The target is a DUF3293 domain-containing protein from Nitrosomonadales, and the binder is a nanobody (VHH). The site spans helices and neighbouring loops, where hydrophobic side chains lie among lysines and glutamates.

Target sequence: MITSPLLESYESADYHVDASPSFILKIGIHSPELESIYKTSHKHTAAFITAFNPCSQELSNQENKDRNHKLENLIESLHVDYIHGEGKCGHEDWDGEESFLIFGISEKKASEIGKEFKQNAIVWCDKDAIPQLLLLK

Starting nanobody: EVQLVESGGGLVQPGGSLRLSCTASGMIGGYNILGWYRQAPGNQRELAATISTTGKTEYADSVKGRFTISRDKNTVYLQMNSLKPEDTAVYYCHLDNFAVLEVDEEYWGQGTQVTVSS

This is the structural model for those sequences.
Amino acid sequence: MITSPLLESYESADYHVDASPSFILKIGIHSPELESIYKTSHKHTAAFITAFNPCSQELSNQENKDRNHKLENLIESLHVDYIHGEGKCGHEDWDGEESFLIFGISEKKASEIGKEFKQNAIVWCDKDAIPQLLLLK
Amino acid sequence: EVQLVESGGGLVQPGGSLRLSCTASGMIGGYNILGWYRQAPGNQRELAATISTTGKTEYADSVKGRFTISRDKNTVYLQMNSLKPEDTAVYYCHLDNFAVLEVDEEYWGQGTQVTVSS
């Protein structure tokens, strides 16, 4: 179950993308940087996914790294383009959650990957390049 | 072309057991989710159990502890124990395939009748 404070944390977070140059995705705010990548890559969708729980539930650092290694291996087995990223709460000295921005994947498939790694939510970006929070009960 | 070939099913008494199997062939992604859904007369098709290539399983609450899903590569098995009349349904093999990521790739078997009746 996703509580209201947890939802607020997801909606307020900064979703850093380690592109060159780097940029930040924000829920509900158009990303010109993402739109530019869509045009040059000829992709129309992106999903920002972690195996960490962003901003809400702590696992050990080793457990989180192990989970993200498994997620990255899965992503690589799919032969899709992706960029490393990091989700950060917009407050305090919170350590970020290593993440991946995955291109050219359907909303349903992105959701299934998130569910595989027991995520409460992912960030979904359709062709309008406006990030949305997608809840994965 | 992806194909799902099902076997199993039949008529059993309450408390009995059945084992369903389904083999997926064709262009199957290295990551995929195989499983079983069921549909009783007059009802919507509902999840019974799924298993991904990583071994992650999901079960409907109504079958937990009685059904066990397993897989060997692209063949999925559903061991159904302690069957109840409420388990009477057509059971459909289902594949959520990840070979072409930009589109949804779901496939369904033709269905296998399971009837639990005294």

Every structure and binding outcome here is predicted by computation, and none has been measured. Residues are numbered sequentially along each chain, without an antibody numbering scheme.

At the start, the nanobody's CDR1 and CDR2 loops gather around target Glu116, while CDR3 covers target Leu78, Lys108, Lys109 and the loop from Gly104 to Ser106. Each mutant is built on the template, the best design so far, and compared with it. Mutations are always in the nanobody.

The first mutant changes Asp96 to Gln and Val103 to Ser in CDR3, and is expected to be a much weaker binder. In the template, Asp96 forms a salt bridge with target Lys108, and the Val103 backbone hydrogen-bonds to target Lys109. Losing the charge may matter, but the mutant cannot be placed reliably on the target, so the cause is uncertain.

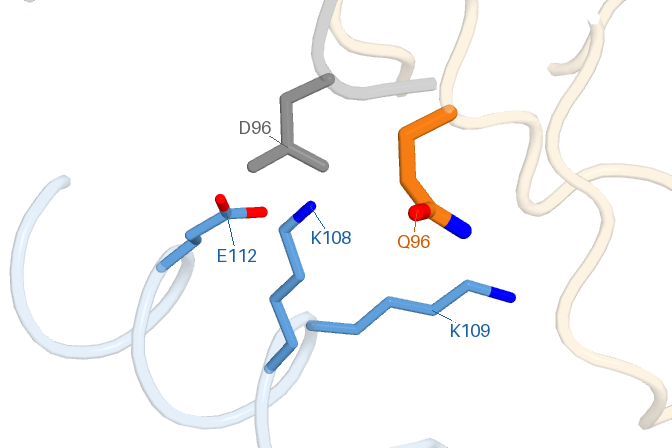
Asp96 to Gln near target Lys108, Lys109 and Glu112, with the old side chain gray, the new one orange and target residues blue. Here and below, any dashes link polar atoms that lie close in one sampled model; the description keeps to bonds found in a majority of the models.

Combining Lys56 to Tyr in CDR2 with Leu101 to Trp and Glu102 to Trp in CDR3 is expected to give a far weaker binder. Leu101 nestles against target Leu78, Val80 and Ile105, and Glu102 pairs with target Lys43. Two tryptophans could crowd this area while removing a salt bridge, though no dependable complex emerges to show it.

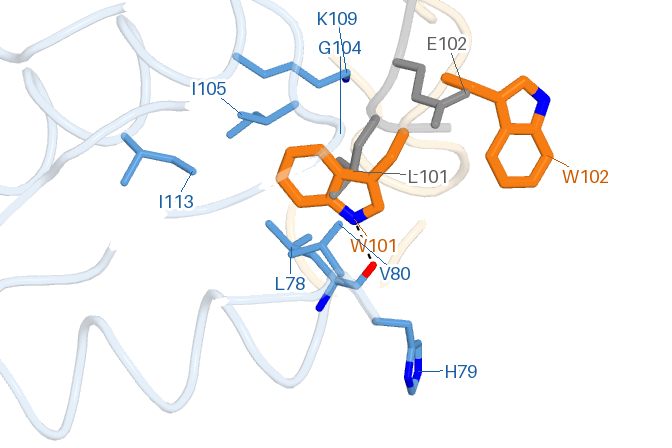
Leu101 to Trp and Glu102 to Trp, with target Leu78, Val80, Gly104 and Ile105.

With Thr54 to Tyr and Lys56 to His in CDR2, plus Val100 to Ser in CDR3, the nanobody is expected to be a stronger binder. Thr54 reaches only target Glu116, whereas the tyrosine also lies against target Leu74 and Phe117. His56 still touches target Glu116, and Ser100 keeps a backbone hydrogen bond to target Lys109. The added hydrophobic contact plausibly outweighs a lost salt bridge between binder Glu105 and target Lys109, although the three mutations are not separated here. This mutant becomes the template.

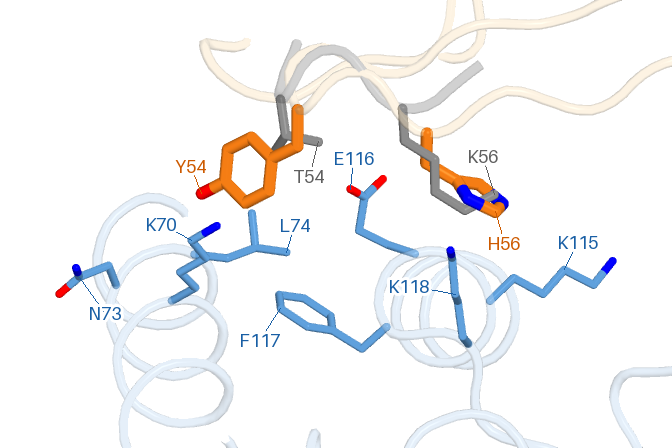
Thr54 to Tyr and Lys56 to His, with target Leu74, Glu116, Phe117 and Lys118.

The CDR3 mutant with Asn97 to Ala, Leu101 to Phe and Glu105 to Tyr is expected to be a much weaker binder. Glu105 only grazes the target and Asn97 bonds through its backbone, so the well-packed Leu101 is the natural suspect. Without a trustworthy model of the complex, that remains a guess.

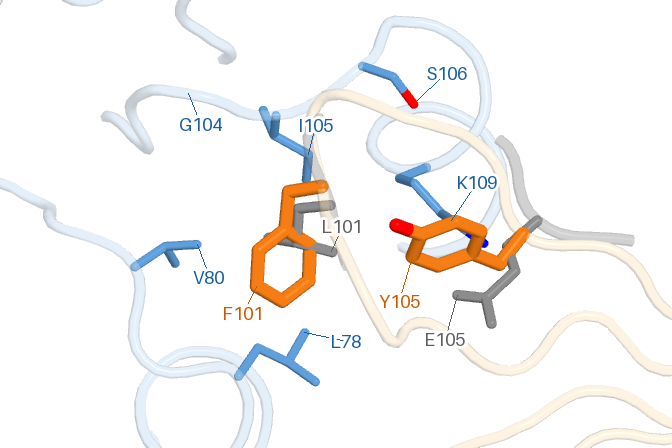
Leu101 to Phe and Glu105 to Tyr, with target Leu78, Val80, Ile105 and Lys109.

Pairing Tyr31 to Ile in CDR1 with Leu101 to Phe is expected to make a far weaker binder, with no settled position on the target. Tyr31 rests on target Leu74 and hydrogen-bonds to target Glu116, a bond that an isoleucine side chain cannot make. Phe101 has now appeared in two large setbacks, which suggests that a ring fits poorly there.

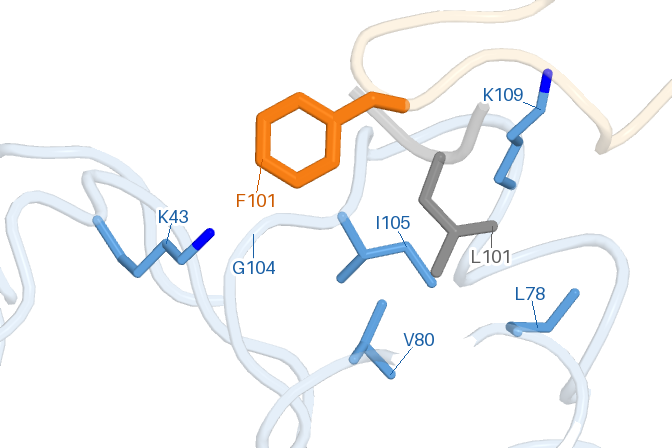
Leu101 to Phe, overlaid on the template's pose, with target Leu78, Val80 and Ile105.

Ser52 to Tyr, alone in CDR2, is expected to yield a much stronger binder. Serine offers a hydrogen bond to target Glu116, while tyrosine spreads across target Glu112, Lys115 and Glu116. Charged side chains have nonpolar stems, which probably give the ring a surface to lie on. The backbones of binder Thr53 and Tyr54 also gain hydrogen bonds to target Glu116, although those of binder Asn97 and Ser100 lose theirs to target Lys109. Tyr52 joins the template.

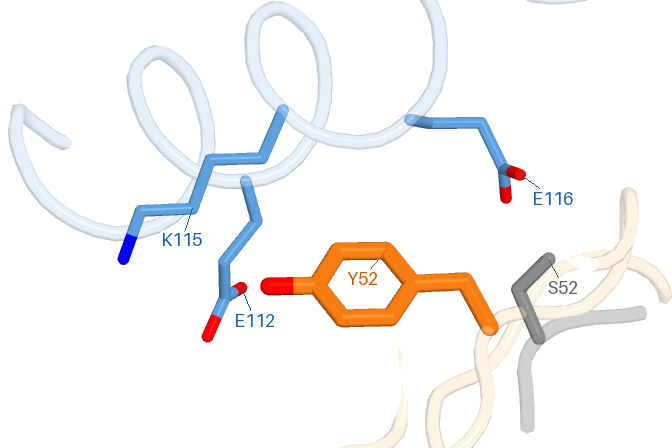
Ser52 to Tyr, with target Glu112, Lys115 and Glu116.

Changing Asp96 to Glu and Asn97 to Ser in CDR3 is expected to produce a stronger binder. Glu96 keeps the salt bridge to target Lys108 and leans against target Lys109, with which the aspartate paired by charge. Ser97 and binder Ser100 restore the backbone hydrogen bonds to that same Lys109. The loop may simply sit better, and both mutations are carried forward.

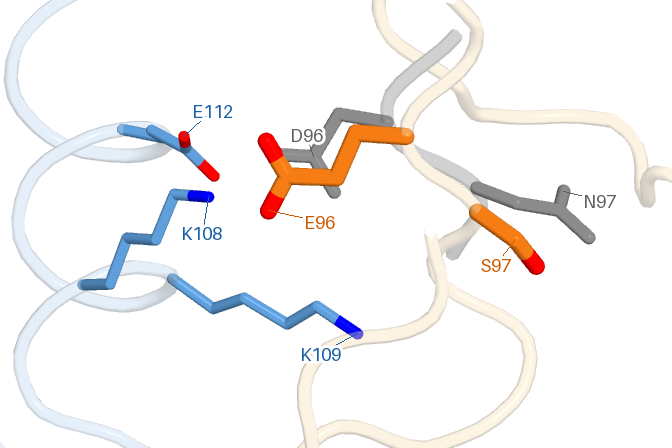
Asp96 to Glu and Asn97 to Ser, with target Lys108, Lys109 and Glu112.

Returning Tyr52 to Ser is expected to leave a much weaker binder. Serine recovers its hydrogen bond to target Glu116, but the ring's packing disappears, as do the bonds from the binder's Thr53 and Tyr54 backbones to that glutamate. Tyr52 therefore seems both to cover the helix and to position its own neighbours.

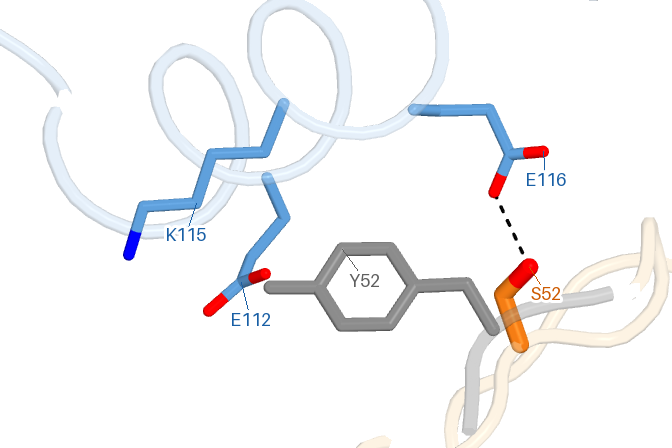
Tyr52 to Ser, with target Glu112, Lys115 and Glu116.

A mutant carrying Tyr52 to Ser, Tyr54 to Thr and Glu102 to Ala is expected to be a far weaker binder. Ser52 and Thr54 both hydrogen-bond to target Glu116, but these small residues apparently cannot replace the broad contact of two rings. Ala102 also gives up the salt bridge to target Lys43, at a cost that cannot be separated from the rest.

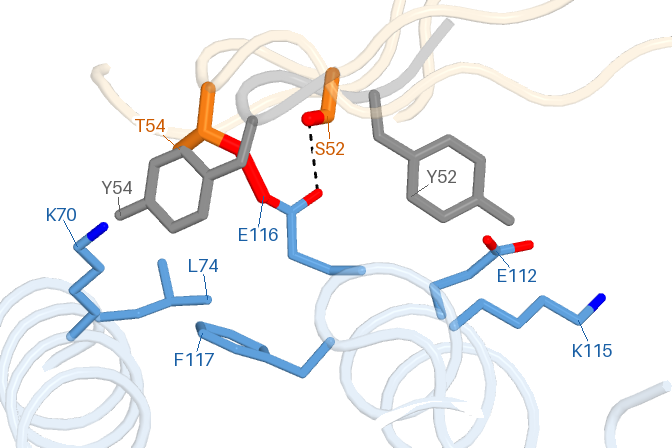
Tyr54 to Thr and Tyr52 to Ser, with target Leu74, Glu112, Glu116 and Phe117.

Tyr31 to Arg together with Tyr52 to Phe is expected to give a much weaker binder. Arginine might seem a good partner for target Glu116, but it replaces a ring that also covers hydrophobic target Leu74. Phenylalanine removes only a hydroxyl. No reliable complex is predicted, so neither mutation can be singled out.

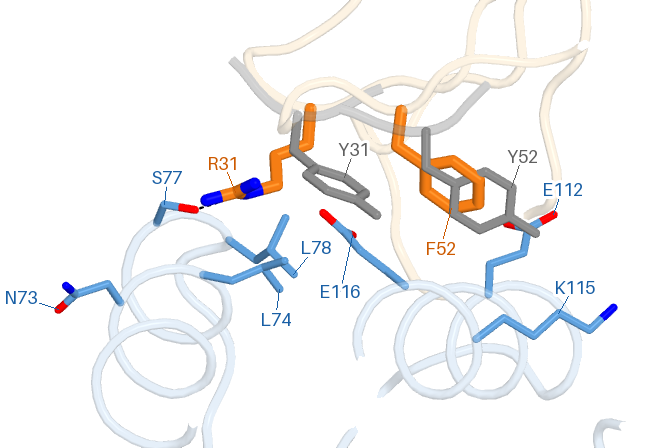
Tyr31 to Arg and Tyr52 to Phe, with target Leu74, Glu112, Lys115 and Glu116.

After Asp104 to Ala in CDR3, the nanobody is expected to be an about equally strong binder. The aspartate only brushes target Ser106, Lys108 and Lys109, and alanine makes no lasting contact, so there is probably little to lose. The template keeps Asp104.

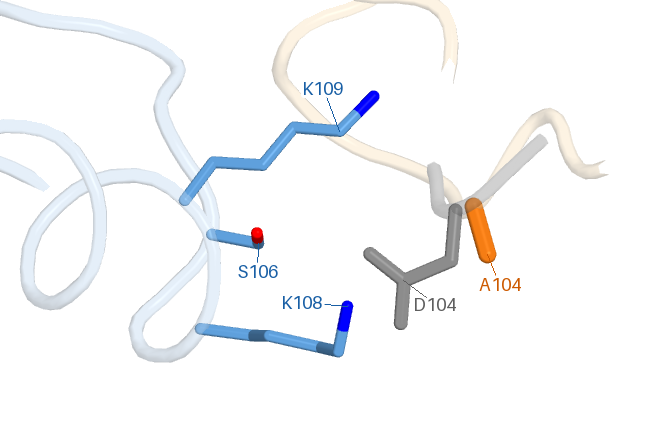
Asp104 to Ala, with target Ser106, Lys108 and Lys109.

The single mutant Tyr54 to Glu is expected to be a weaker binder. Glutamate retains the packing and backbone hydrogen bond at target Glu116 but loses contact with target Lys70, Leu74 and Phe117. This isolates the value of the tyrosine side chain, which likely suits that partly hydrophobic surface better than an acid does.

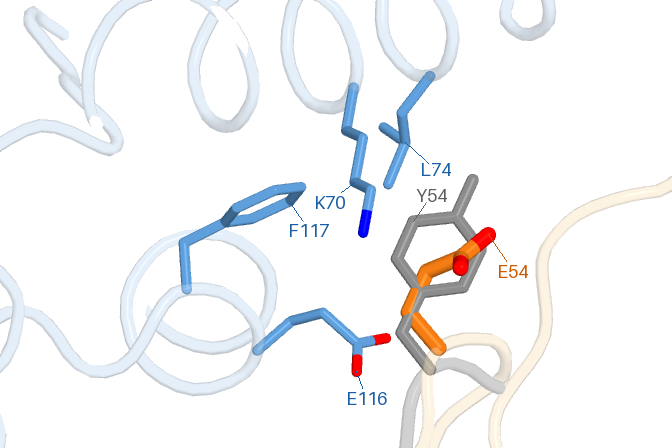
Tyr54 to Glu, with target Lys70, Leu74, Glu116 and Phe117.

Glu96 to Asp with Leu101 to Met is expected to make a binder of similar strength. Either acid reaches target Lys108, and methionine preserves leucine's contacts with target Leu78, Val80 and Ile105. A flexible aliphatic chain appears to be an acceptable substitute, but the template stays as it is.

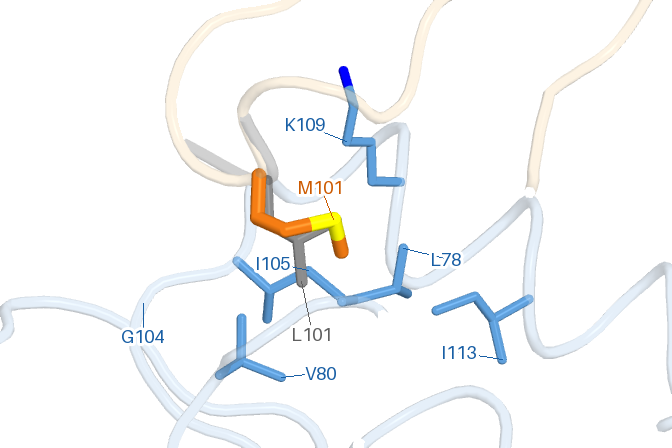
Leu101 to Met, with target Leu78, Val80, Ile105 and Lys109.

Introducing Tyr52 to Asp, Glu58 to Pro and Val103 to Leu is expected to result in a far weaker binder. Aspartate would put negative charge beside target Glu112 and Glu116, and proline removes the salt bridge from CDR2 to target Lys115. Both explanations are inferred from the template, since the mutant's placement is uncertain.

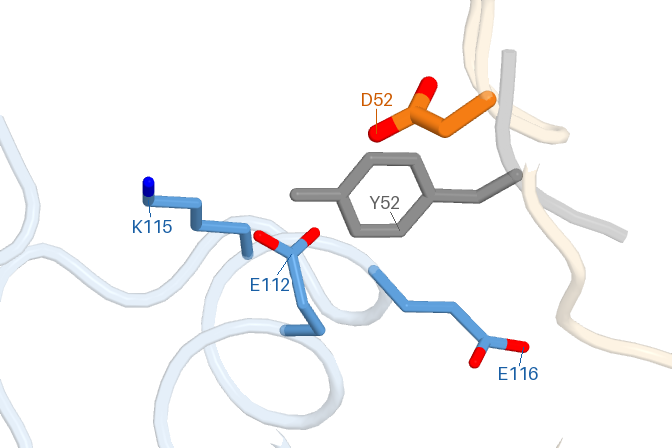
Tyr52 to Asp, with target Glu112, Lys115 and Glu116.

The double mutant Tyr52 to Ser and Glu96 to Asp is expected to be a much weaker binder. Asp96 forms salt bridges with target Lys108 and Lys109, yet binder residues 53 to 55 lose their backbone bonds to target Glu116. Removing Tyr52 causes a large drop by itself, so it probably accounts for this one.

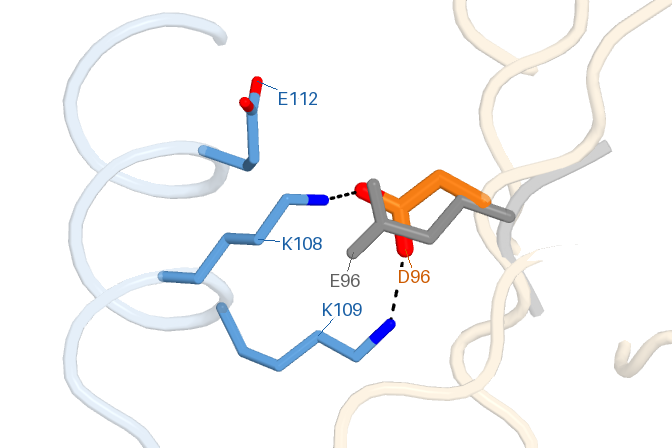
Glu96 to Asp, with target Lys108, Lys109 and Glu112.

With Ile33 to Thr, Tyr52 to Ile and Phe98 to Tyr, one mutation in each CDR, a far weaker binder is expected. In the template, Ile33 touches target Glu112, and Phe98 sits among target Leu78, Lys109, Glu112 and Ile113. An added hydroxyl may be hard to bury there, but Tyr52 is lost too, and no convincing complex is available to distinguish the effects.

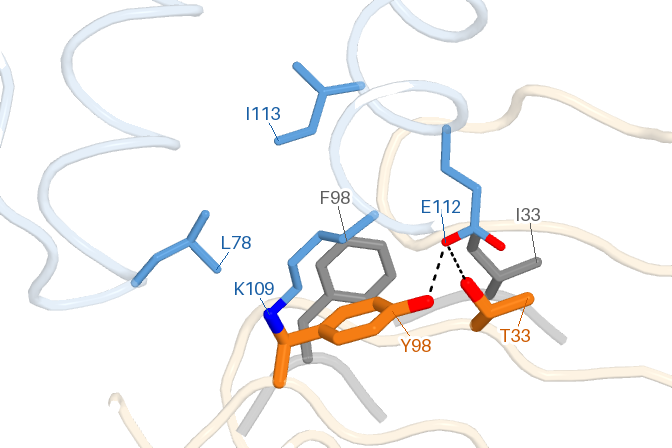
Phe98 to Tyr and Ile33 to Thr, with target Leu78, Lys109, Glu112 and Ile113.

Mutating Tyr52 to His, Tyr54 to Arg and Leu101 to Gly is expected to give a much weaker binder, without a well-defined bound arrangement. Both CDR2 tyrosines give way to more polar residues, and glycine has no side chain to offer target Leu78, Val80 and Ile105. The combined loss of packing is a likely cause.

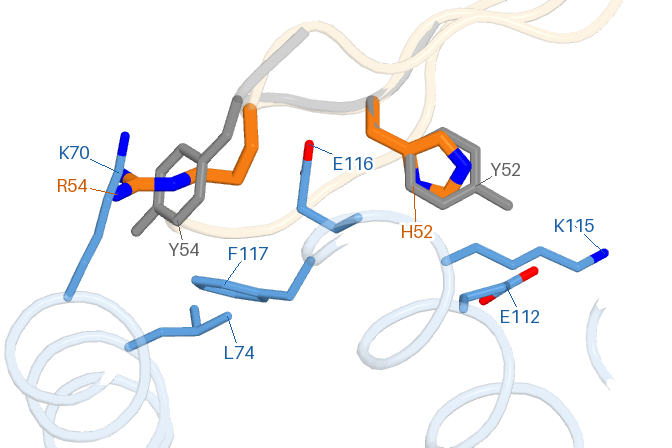
Tyr54 to Arg and Tyr52 to His, overlaid on the template's pose, with target Leu74, Glu112, Glu116 and Phe117.

The mutant with Phe98 to Pro, Leu101 to Gln and Val103 to Ile is expected to be a far weaker binder. Of phenylalanine's partners, proline keeps only target Leu78. Glutamine hydrogen-bonds to target Lys43 and the backbone of target His79 but no longer lies against target Leu78 or Ile105. Binder residues 97, 100 and 103 also lose their backbone bonds to target Lys109, and the new polar contacts seem unable to compensate.

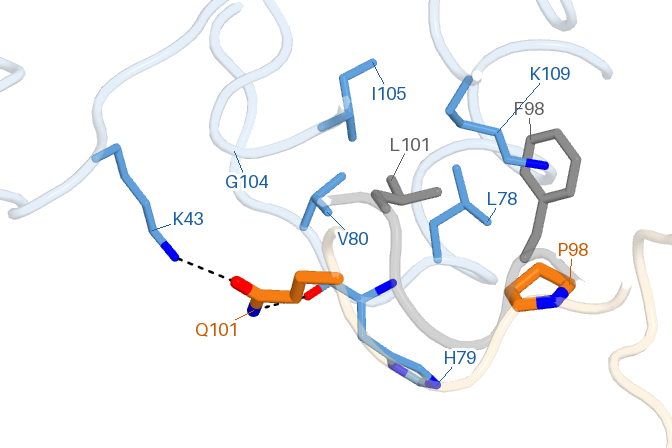
Leu101 to Gln and Phe98 to Pro, with target Lys43, Leu78, His79, Val80 and Lys109.

The best design overall carries Ser52 to Tyr, Thr54 to Tyr, Lys56 to His, Asp96 to Glu, Asn97 to Ser and Val100 to Ser. It is expected to be a much stronger binder than the starting nanobody, and its interface is predicted with confidence.

Final nanobody: EVQLVESGGGLVQPGGSLRLSCTASGMIGGYNILGWYRQAPGNQRELAATIYTYGHTEYADSVKGRFTISRDKNTVYLQMNSLKPEDTAVYYCHLESFASLEVDEEYWGQGTQVTVSS

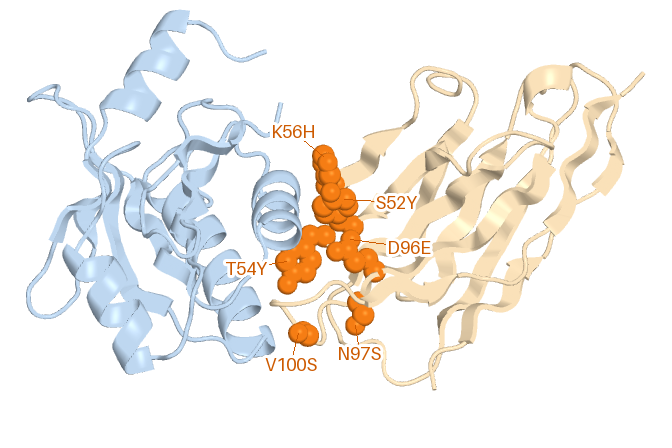
The whole final complex, with the target pale blue, the binder pale orange and the side chains that differ from the start as orange spheres.

Against this target, the predictions favor tyrosines at binder positions 52 and 54, the choices best supported by single mutations. Tyr52 matters more and lies across target Glu112, Lys115 and Glu116, while Tyr54 extends to target Leu74 and Phe117. With both in place, the CDR2 backbone surrounds target Glu116 with hydrogen bonds.

On the less direct evidence of combined mutations, they also favor a binder with Tyr31, Phe98, leucine or methionine at 101, an acid at 96 facing target Lys108, and a CDR3 backbone that bonds to target Lys109. Binder position 104 tolerates alanine. They disfavor serine at 52 and glutamate at 54 and, less certainly, other replacements for Tyr52 and aromatic, polar or absent side chains at 101. Although this site is rich in charge, giving up close packing for an extra hydrogen bond or salt bridge is generally predicted to weaken binding.